Tuning an antibody against a Vibrio ribosomal subunit interface protein

A tyrosine sits in a short loop of the target, the ribosomal subunit interface protein of Vibrio, just after an arginine and a serine. This loop, the neighboring strands and a nearby acidic turn form the site for an antibody Fv. All structures and binding effects described here are computed, and none is measured.

Target sequence: MNINFNTQSIVLSESMRSHCVTKADHLFALHPQATEIFVSIIHHRSYGQYDVELKVHAEHQWCFVKHSGDEFYHVAAEAFSAMTQKLRKQKTKAKKELRDHSLEVEHDE

Starting design: VH: EVQLVESGGGVVQPGRSLRLSCAASGFTFSSYRMHWVRQAPGKGPEWVAVIKSSGGGEHSADSVKGRFTISRDNSFNTLYLQMNSLGPEDTAVYYCARFGLGYDSSGRLHADDFWGQGTLVTVSS VL: QSVLTQPPSVSGAPGQRVTISCTGSSSNIGGDNEVHWYQQLPGRAPKLLIFDNNRRPSGVPDRFSGSKSGTSASLAITGLQTEDEAYYYCQSIDGEEYRLVFGGGTKVTVL

Numbering is sequential along each chain. Binder residues carry a VH or VL label, and unlabeled residues belong to the target.

In the starting model, the loop tyrosine, Tyr47, lies against VH Phe99, VH Leu101 and VL His36. VL CDR1 hydrogen-bonds to Arg45 and Ser46, VH CDR2 meets Asp70 and Glu71, and VH Tyr103 reaches Asp51 and Lys66. Each variant is built on the best design so far and compared with it.

We first model VH p.Ser54Gln/p.Phe99Leu, which appears to leave binding unaffected. In CDR2, VH Gln54 gives up the serine's hydrogen bond to Glu71 and only grazes His74. In CDR3, VH Leu99 still rests against Tyr47, suggesting that this contact needs no aromatic ring. The starting design stays.

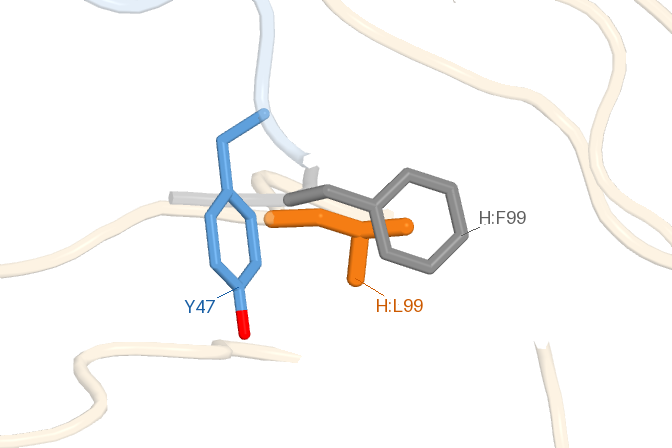
VH p.Phe99Leu beside Tyr47, with the old side chain gray, the new one orange and target residues blue. These views use one predicted model apiece and draw its polar contacts as dashes; the text follows the consensus of the predictions, so the two can differ.

With VH p.Gly100Pro/p.Leu101Phe and VL p.Asp52Ile, the binder is predicted to bind less tightly. VH Leu101 originally nestles against His44 and Tyr47 and makes a backbone hydrogen bond to Gln49, while the other two positions are peripheral. The variant cannot be placed reliably, though a rigid proline beside a bulky ring may distort CDR3.

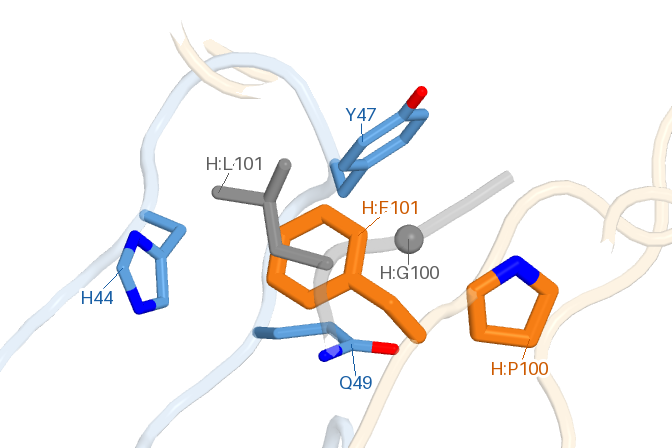
VH p.Gly100Pro/p.Leu101Phe with His44, Tyr47 and Gln49.

The predicted outcome for VH p.Lys52Trp/p.Ser54Asp/p.Leu101Ile is a loss. VH Ile101 keeps the leucine's contacts, and VH Trp52 leans on Asp70, which the lysine only brushed. VH Asp54, however, loses the bond to Glu71. Repulsion from the acidic turn may outweigh the new hydrogen bonds that form elsewhere.

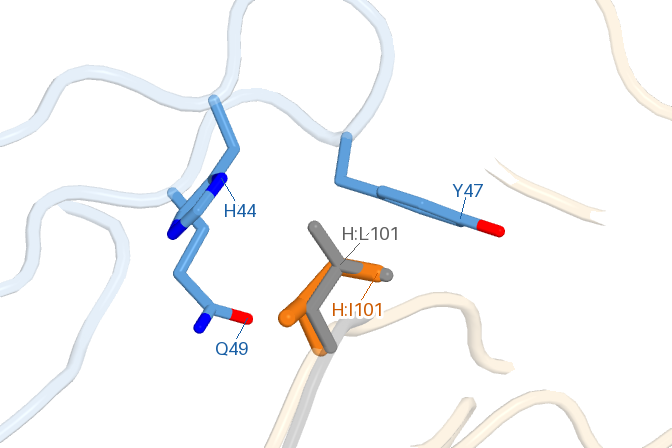
VH p.Leu101Ile with His44, Tyr47 and Gln49.

VH p.Ser54Gly/p.Leu101Asn/p.Tyr103Phe is expected to make the antibody bind worse. It removes the hydroxyls that bond to Glu71 and Asp51 and puts a polar amide where leucine covered Tyr47. Any of these could matter, and no dependable structure emerges to separate them.

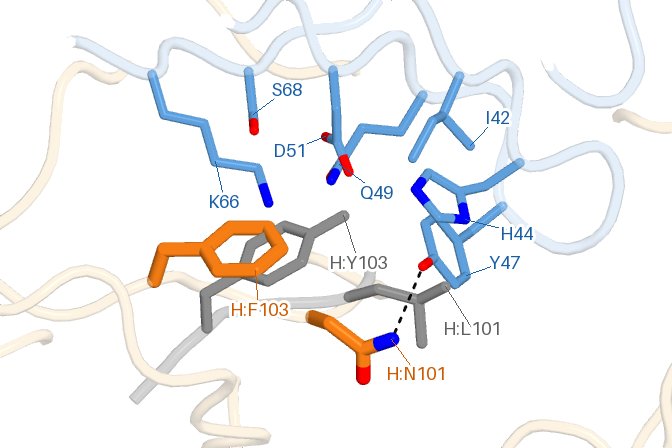
VH p.Leu101Asn/p.Tyr103Phe with target residues including His44, Tyr47, Asp51 and Lys66.

The VH p.Ser53Leu/p.Ser54Ile/p.Leu101Asp variant's affinity is estimated to be far lower than that of the best design so far. Its placement is uncertain, but the chemistry looks reversed: hydrophobic groups replace the serines bonding to Asp70 and Glu71, and a charge replaces the leucine against Tyr47.

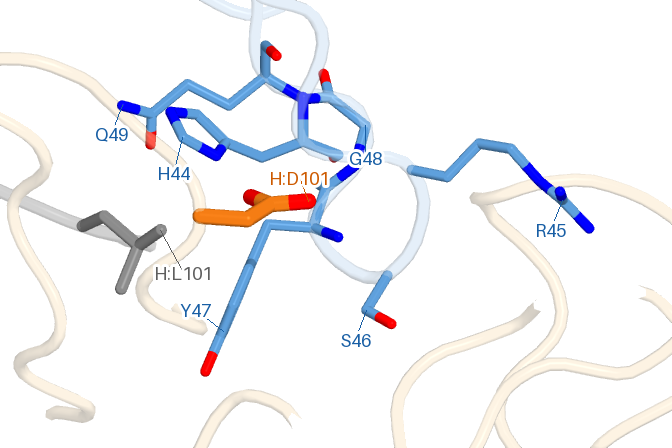
VH p.Leu101Asp overlaid on the earlier design's pose, with the target stretch from His44 to Gln49.

Set against the best design so far, VH p.Ser53Ala with VL p.Leu100Ala is predicted to be weaker. VH Ser53 bonds to Asp70 through both backbone and side chain, whereas VL Leu100 only skims Ser46. The lost hydroxyl is a plausible cause, although no trustworthy model confirms it.

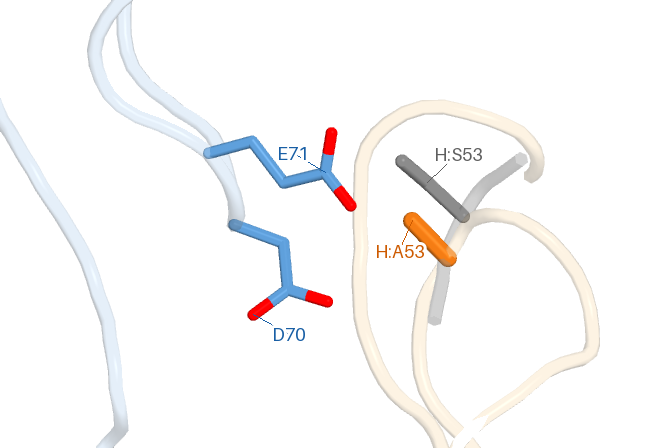
VH p.Ser53Ala near Asp70 and Glu71.

Next we model VH p.Arg33Asn, which appears to impair binding. This CDR1 arginine lies against Asp70, and a short, neutral asparagine offers neither its reach nor its complementary charge. The new geometry is unresolved, but a lone substitution ties the loss to this position.

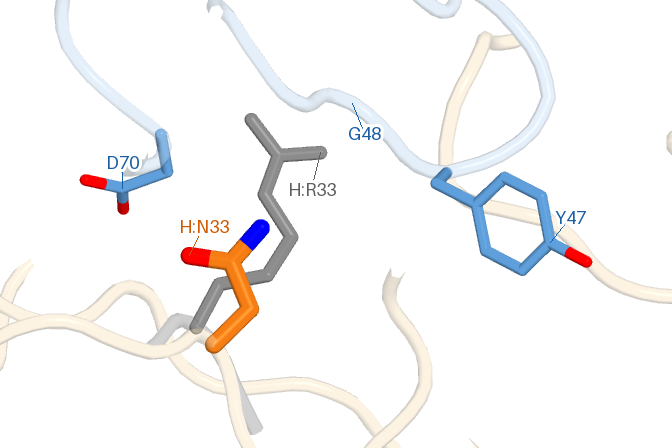
VH p.Arg33Asn with Tyr47, Gly48 and Asp70.

With VH p.Phe99Asp and VL p.Glu34Ala, the binder is expected to bind about as tightly. VH Asp99 lets go of Tyr47, and VL Ala34 bonds to Ser46 through its backbone instead of a side chain. The antibody shifts: VH Tyr103 leaves Lys66, while VL Tyr98 meets Tyr47 and VH Arg33 bonds to the loop backbone, perhaps compensating. Neither substitution is kept.

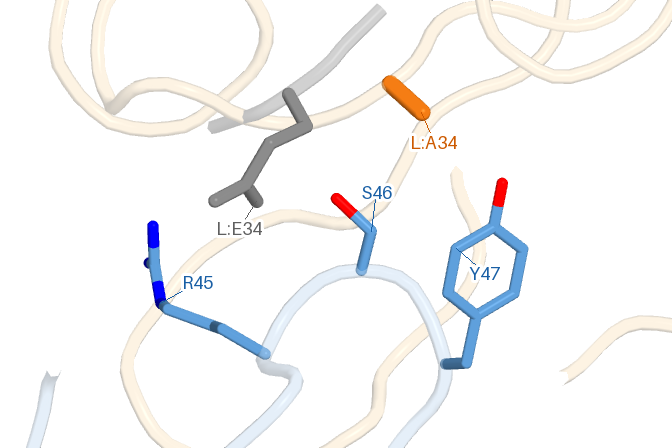
VL p.Glu34Ala with Arg45, Ser46 and Tyr47.

For VH p.Phe99Trp with VL p.Phe51Leu, the computed result is a loss. Both phenylalanines border Tyr47, the VL framework one only loosely. Since smaller residues at VH 99 have been tolerated, tryptophan may crowd the site, but the model is too uncertain to tell.

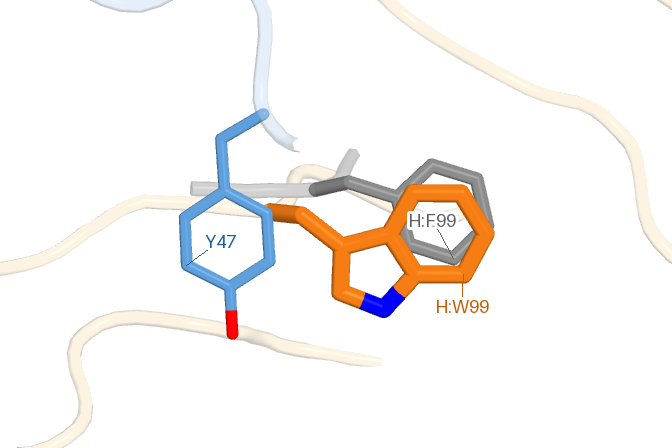
VH p.Phe99Trp beside Tyr47.

Combining VH p.Gly100Tyr/p.Tyr103Asn with VL p.Glu97Lys is predicted to worsen binding. It adds bulk near Tyr47, removes the ring against Asp51 and Lys66, and puts a positive charge near Arg45. With no reliable bound arrangement, each remains a possible cause.

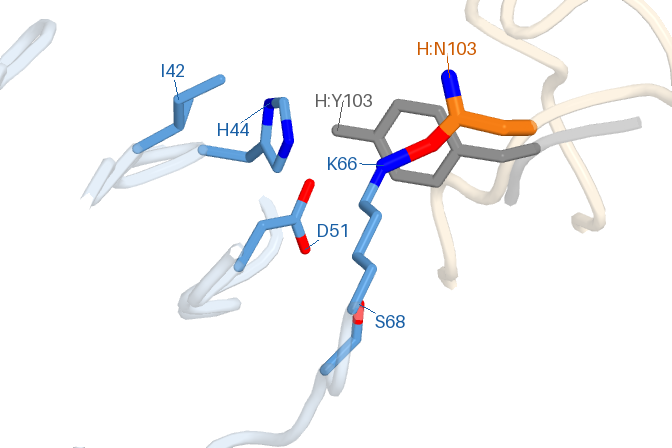
VH p.Tyr103Asn with Ile42, His44, Asp51, Lys66 and Ser68.

The VH p.Ser53Val/p.Leu101Phe variant's estimated affinity falls far below that of the best design so far. Valine cannot make the serine's side-chain bond to Asp70, and phenylalanine may fit poorly against His44 and Tyr47. Both are inferences, since the complex is not convincingly modeled.

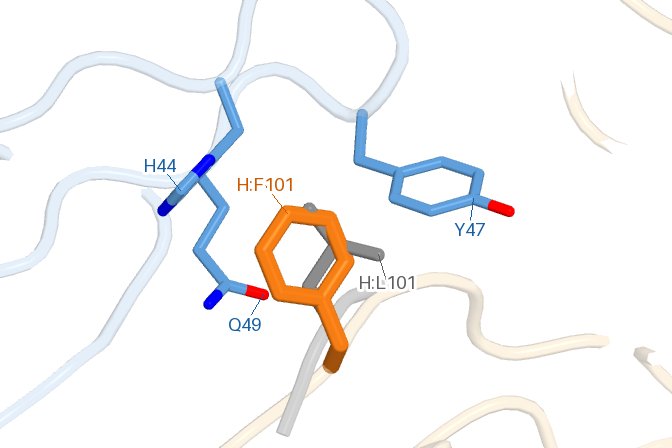
VH p.Leu101Phe with His44, Tyr47 and Gln49.

VH p.Ser53His with VL p.Gly31Glu/p.Phe51Val is predicted to be roughly equivalent to the best design so far. VH His53 preserves the bonding to Asp70 and also lies against Glu71 and His74, so hydrogen bonding may matter more here than small size. VL Glu31 stays marginal to Arg45, VL Val51 leaves Tyr47, and VH Tyr103 loses its bond to Asp51 and its contact with Lys66. The starting design still stands.

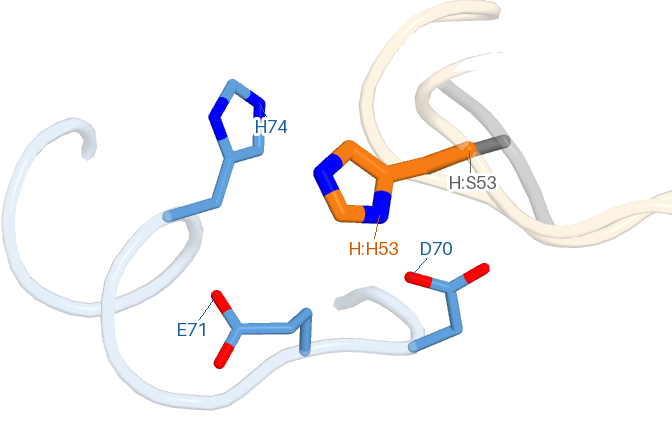
VH p.Ser53His with Asp70, Glu71 and His74.

We now model VL p.Asp32Gly, which appears to enhance binding. The CDR1 aspartate makes a backbone hydrogen bond to Arg45, whereas glycine has no lasting contact. The contacts do not explain the gain, though added flexibility may help the loop settle. This becomes the best design so far.

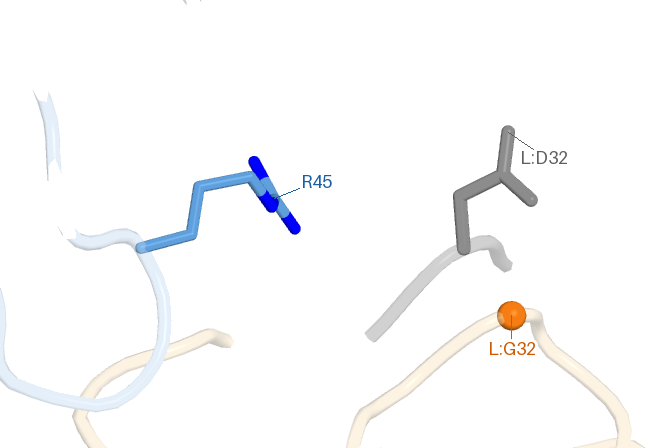
VL p.Asp32Gly near Arg45.

With VH p.Tyr103Leu, the binder is expected to bind less tightly. The tyrosine now rests on Lys66, and leucine exchanges that contact for a backbone hydrogen bond to the same residue. A broad ring probably covers the strand surface better, so tyrosine stays.

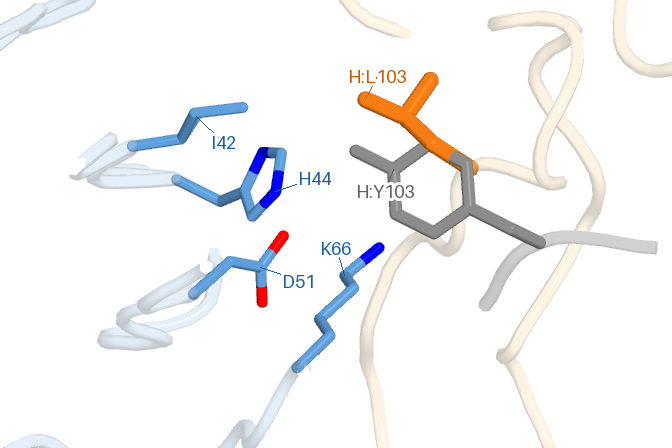
VH p.Tyr103Leu with Ile42, His44, Asp51 and Lys66.

The predicted outcome for VH p.Ser31Asn/p.Leu101Val with VL p.Glu34Ala is a gain. VH Val101 retains the leucine's contacts with His44, Tyr47 and Gln49. VH Asn31 trades a backbone bond to Asp70 for light contacts around Ser68 and His74, and VL Ala34 only brushes Ser46, as the glutamate does by this stage. VH Tyr103 gains a bond to His44 and contact with Asp51, perhaps because its smaller neighbor lets CDR3 adjust. No single substitution can take the credit, and all three are carried forward.

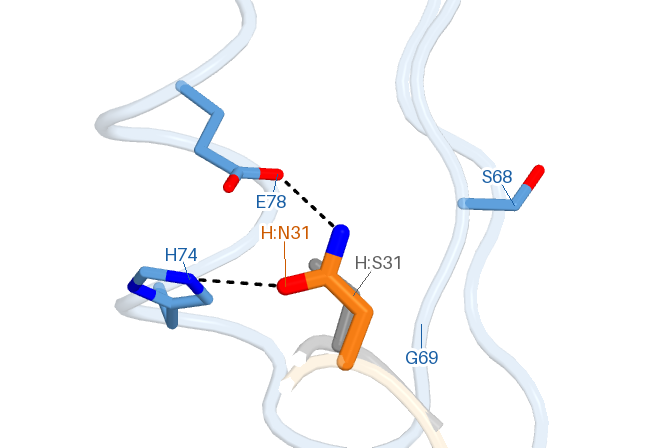
VH p.Ser31Asn with Ser68, Gly69, His74 and Glu78.

VL p.Gly31Asp is expected to make no appreciable difference to binding. Neither residue holds a contact with the target, which fits a position outside the interface. The glycine stays.

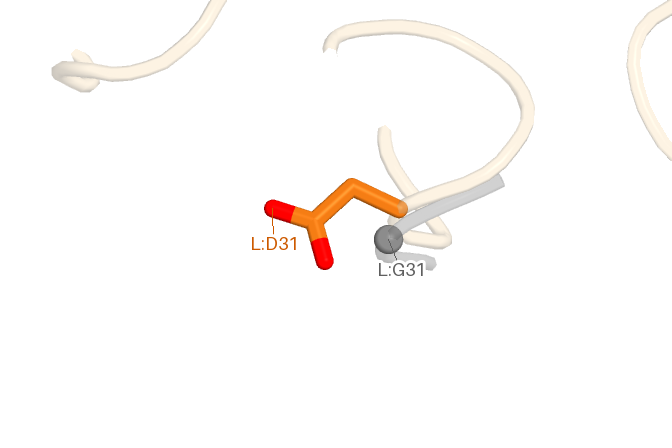
VL p.Gly31Asp, with no target residue close enough to draw.

The VL p.Asp94Glu/p.Glu97Asp variant's affinity is estimated to be higher than that of the best design so far. Neither new CDR3 residue steadily touches the target, and shortening VL 97 removes a contact with Arg45. Elsewhere, VH Asn31 bonds to the Ser68 backbone, VH Tyr32 settles against Ser68 and VH Arg33 bonds to the Tyr47 backbone, while VH Tyr103 loses its bond to His44 and its hold on Asp51. The benefit seems indirect, possibly a reseating of the antibody. Both substitutions are kept.

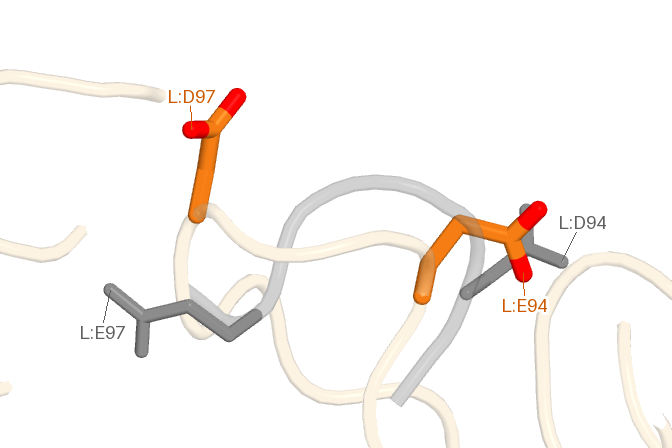
VL p.Asp94Glu/p.Glu97Asp with the two designs superimposed and no target residue close enough to draw.

The best design overall carries VH p.Ser31Asn/p.Leu101Val and VL p.Asp32Gly/p.Glu34Ala/p.Asp94Glu/p.Glu97Asp. It is predicted to bind far better than the starting design, with moderate confidence in the modeled interface.

Final design: VH: EVQLVESGGGVVQPGRSLRLSCAASGFTFSNYRMHWVRQAPGKGPEWVAVIKSSGGGEHSADSVKGRFTISRDNSFNTLYLQMNSLGPEDTAVYYCARFGVGYDSSGRLHADDFWGQGTLVTVSS VL: QSVLTQPPSVSGAPGQRVTISCTGSSSNIGGGNAVHWYQQLPGRAPKLLIFDNNRRPSGVPDRFSGSKSGTSASLAITGLQTEDEAYYYCQSIEGEDYRLVFGGGTKVTVL

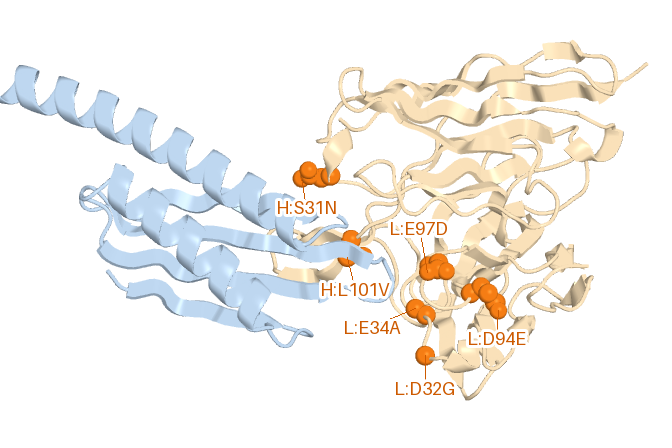
The whole final complex, with the target pale blue, the binder pale orange and side chains that differ from the start as orange spheres.

For this target, the predictions favor a compact nonpolar side chain at VH 101, against His44 and Tyr47, with VH Phe99, VL His36 and VL Tyr98 also surrounding Tyr47. They favor tyrosine at VH 103, which ends up on Ile42 and His44. Around Asp70 and Glu71, they favor arginine at VH 33 and hydrogen-bond donors at VH 53 and VH 54, with VH Asn31 bridging Ser68, Asp70 and His74. VL Asn33 holds Arg45, and glycine is preferred to aspartate next door at VL 32.

The predictions argue against shortening VH Arg33 to asparagine or replacing VH Tyr103. More tentatively, because these changes come only in combinations, they disfavor nonpolar residues at VH 53, an acid at VH 54, bulky or rigid residues at VH 100, tryptophan at VH 99, and aromatic or polar residues at VH 101.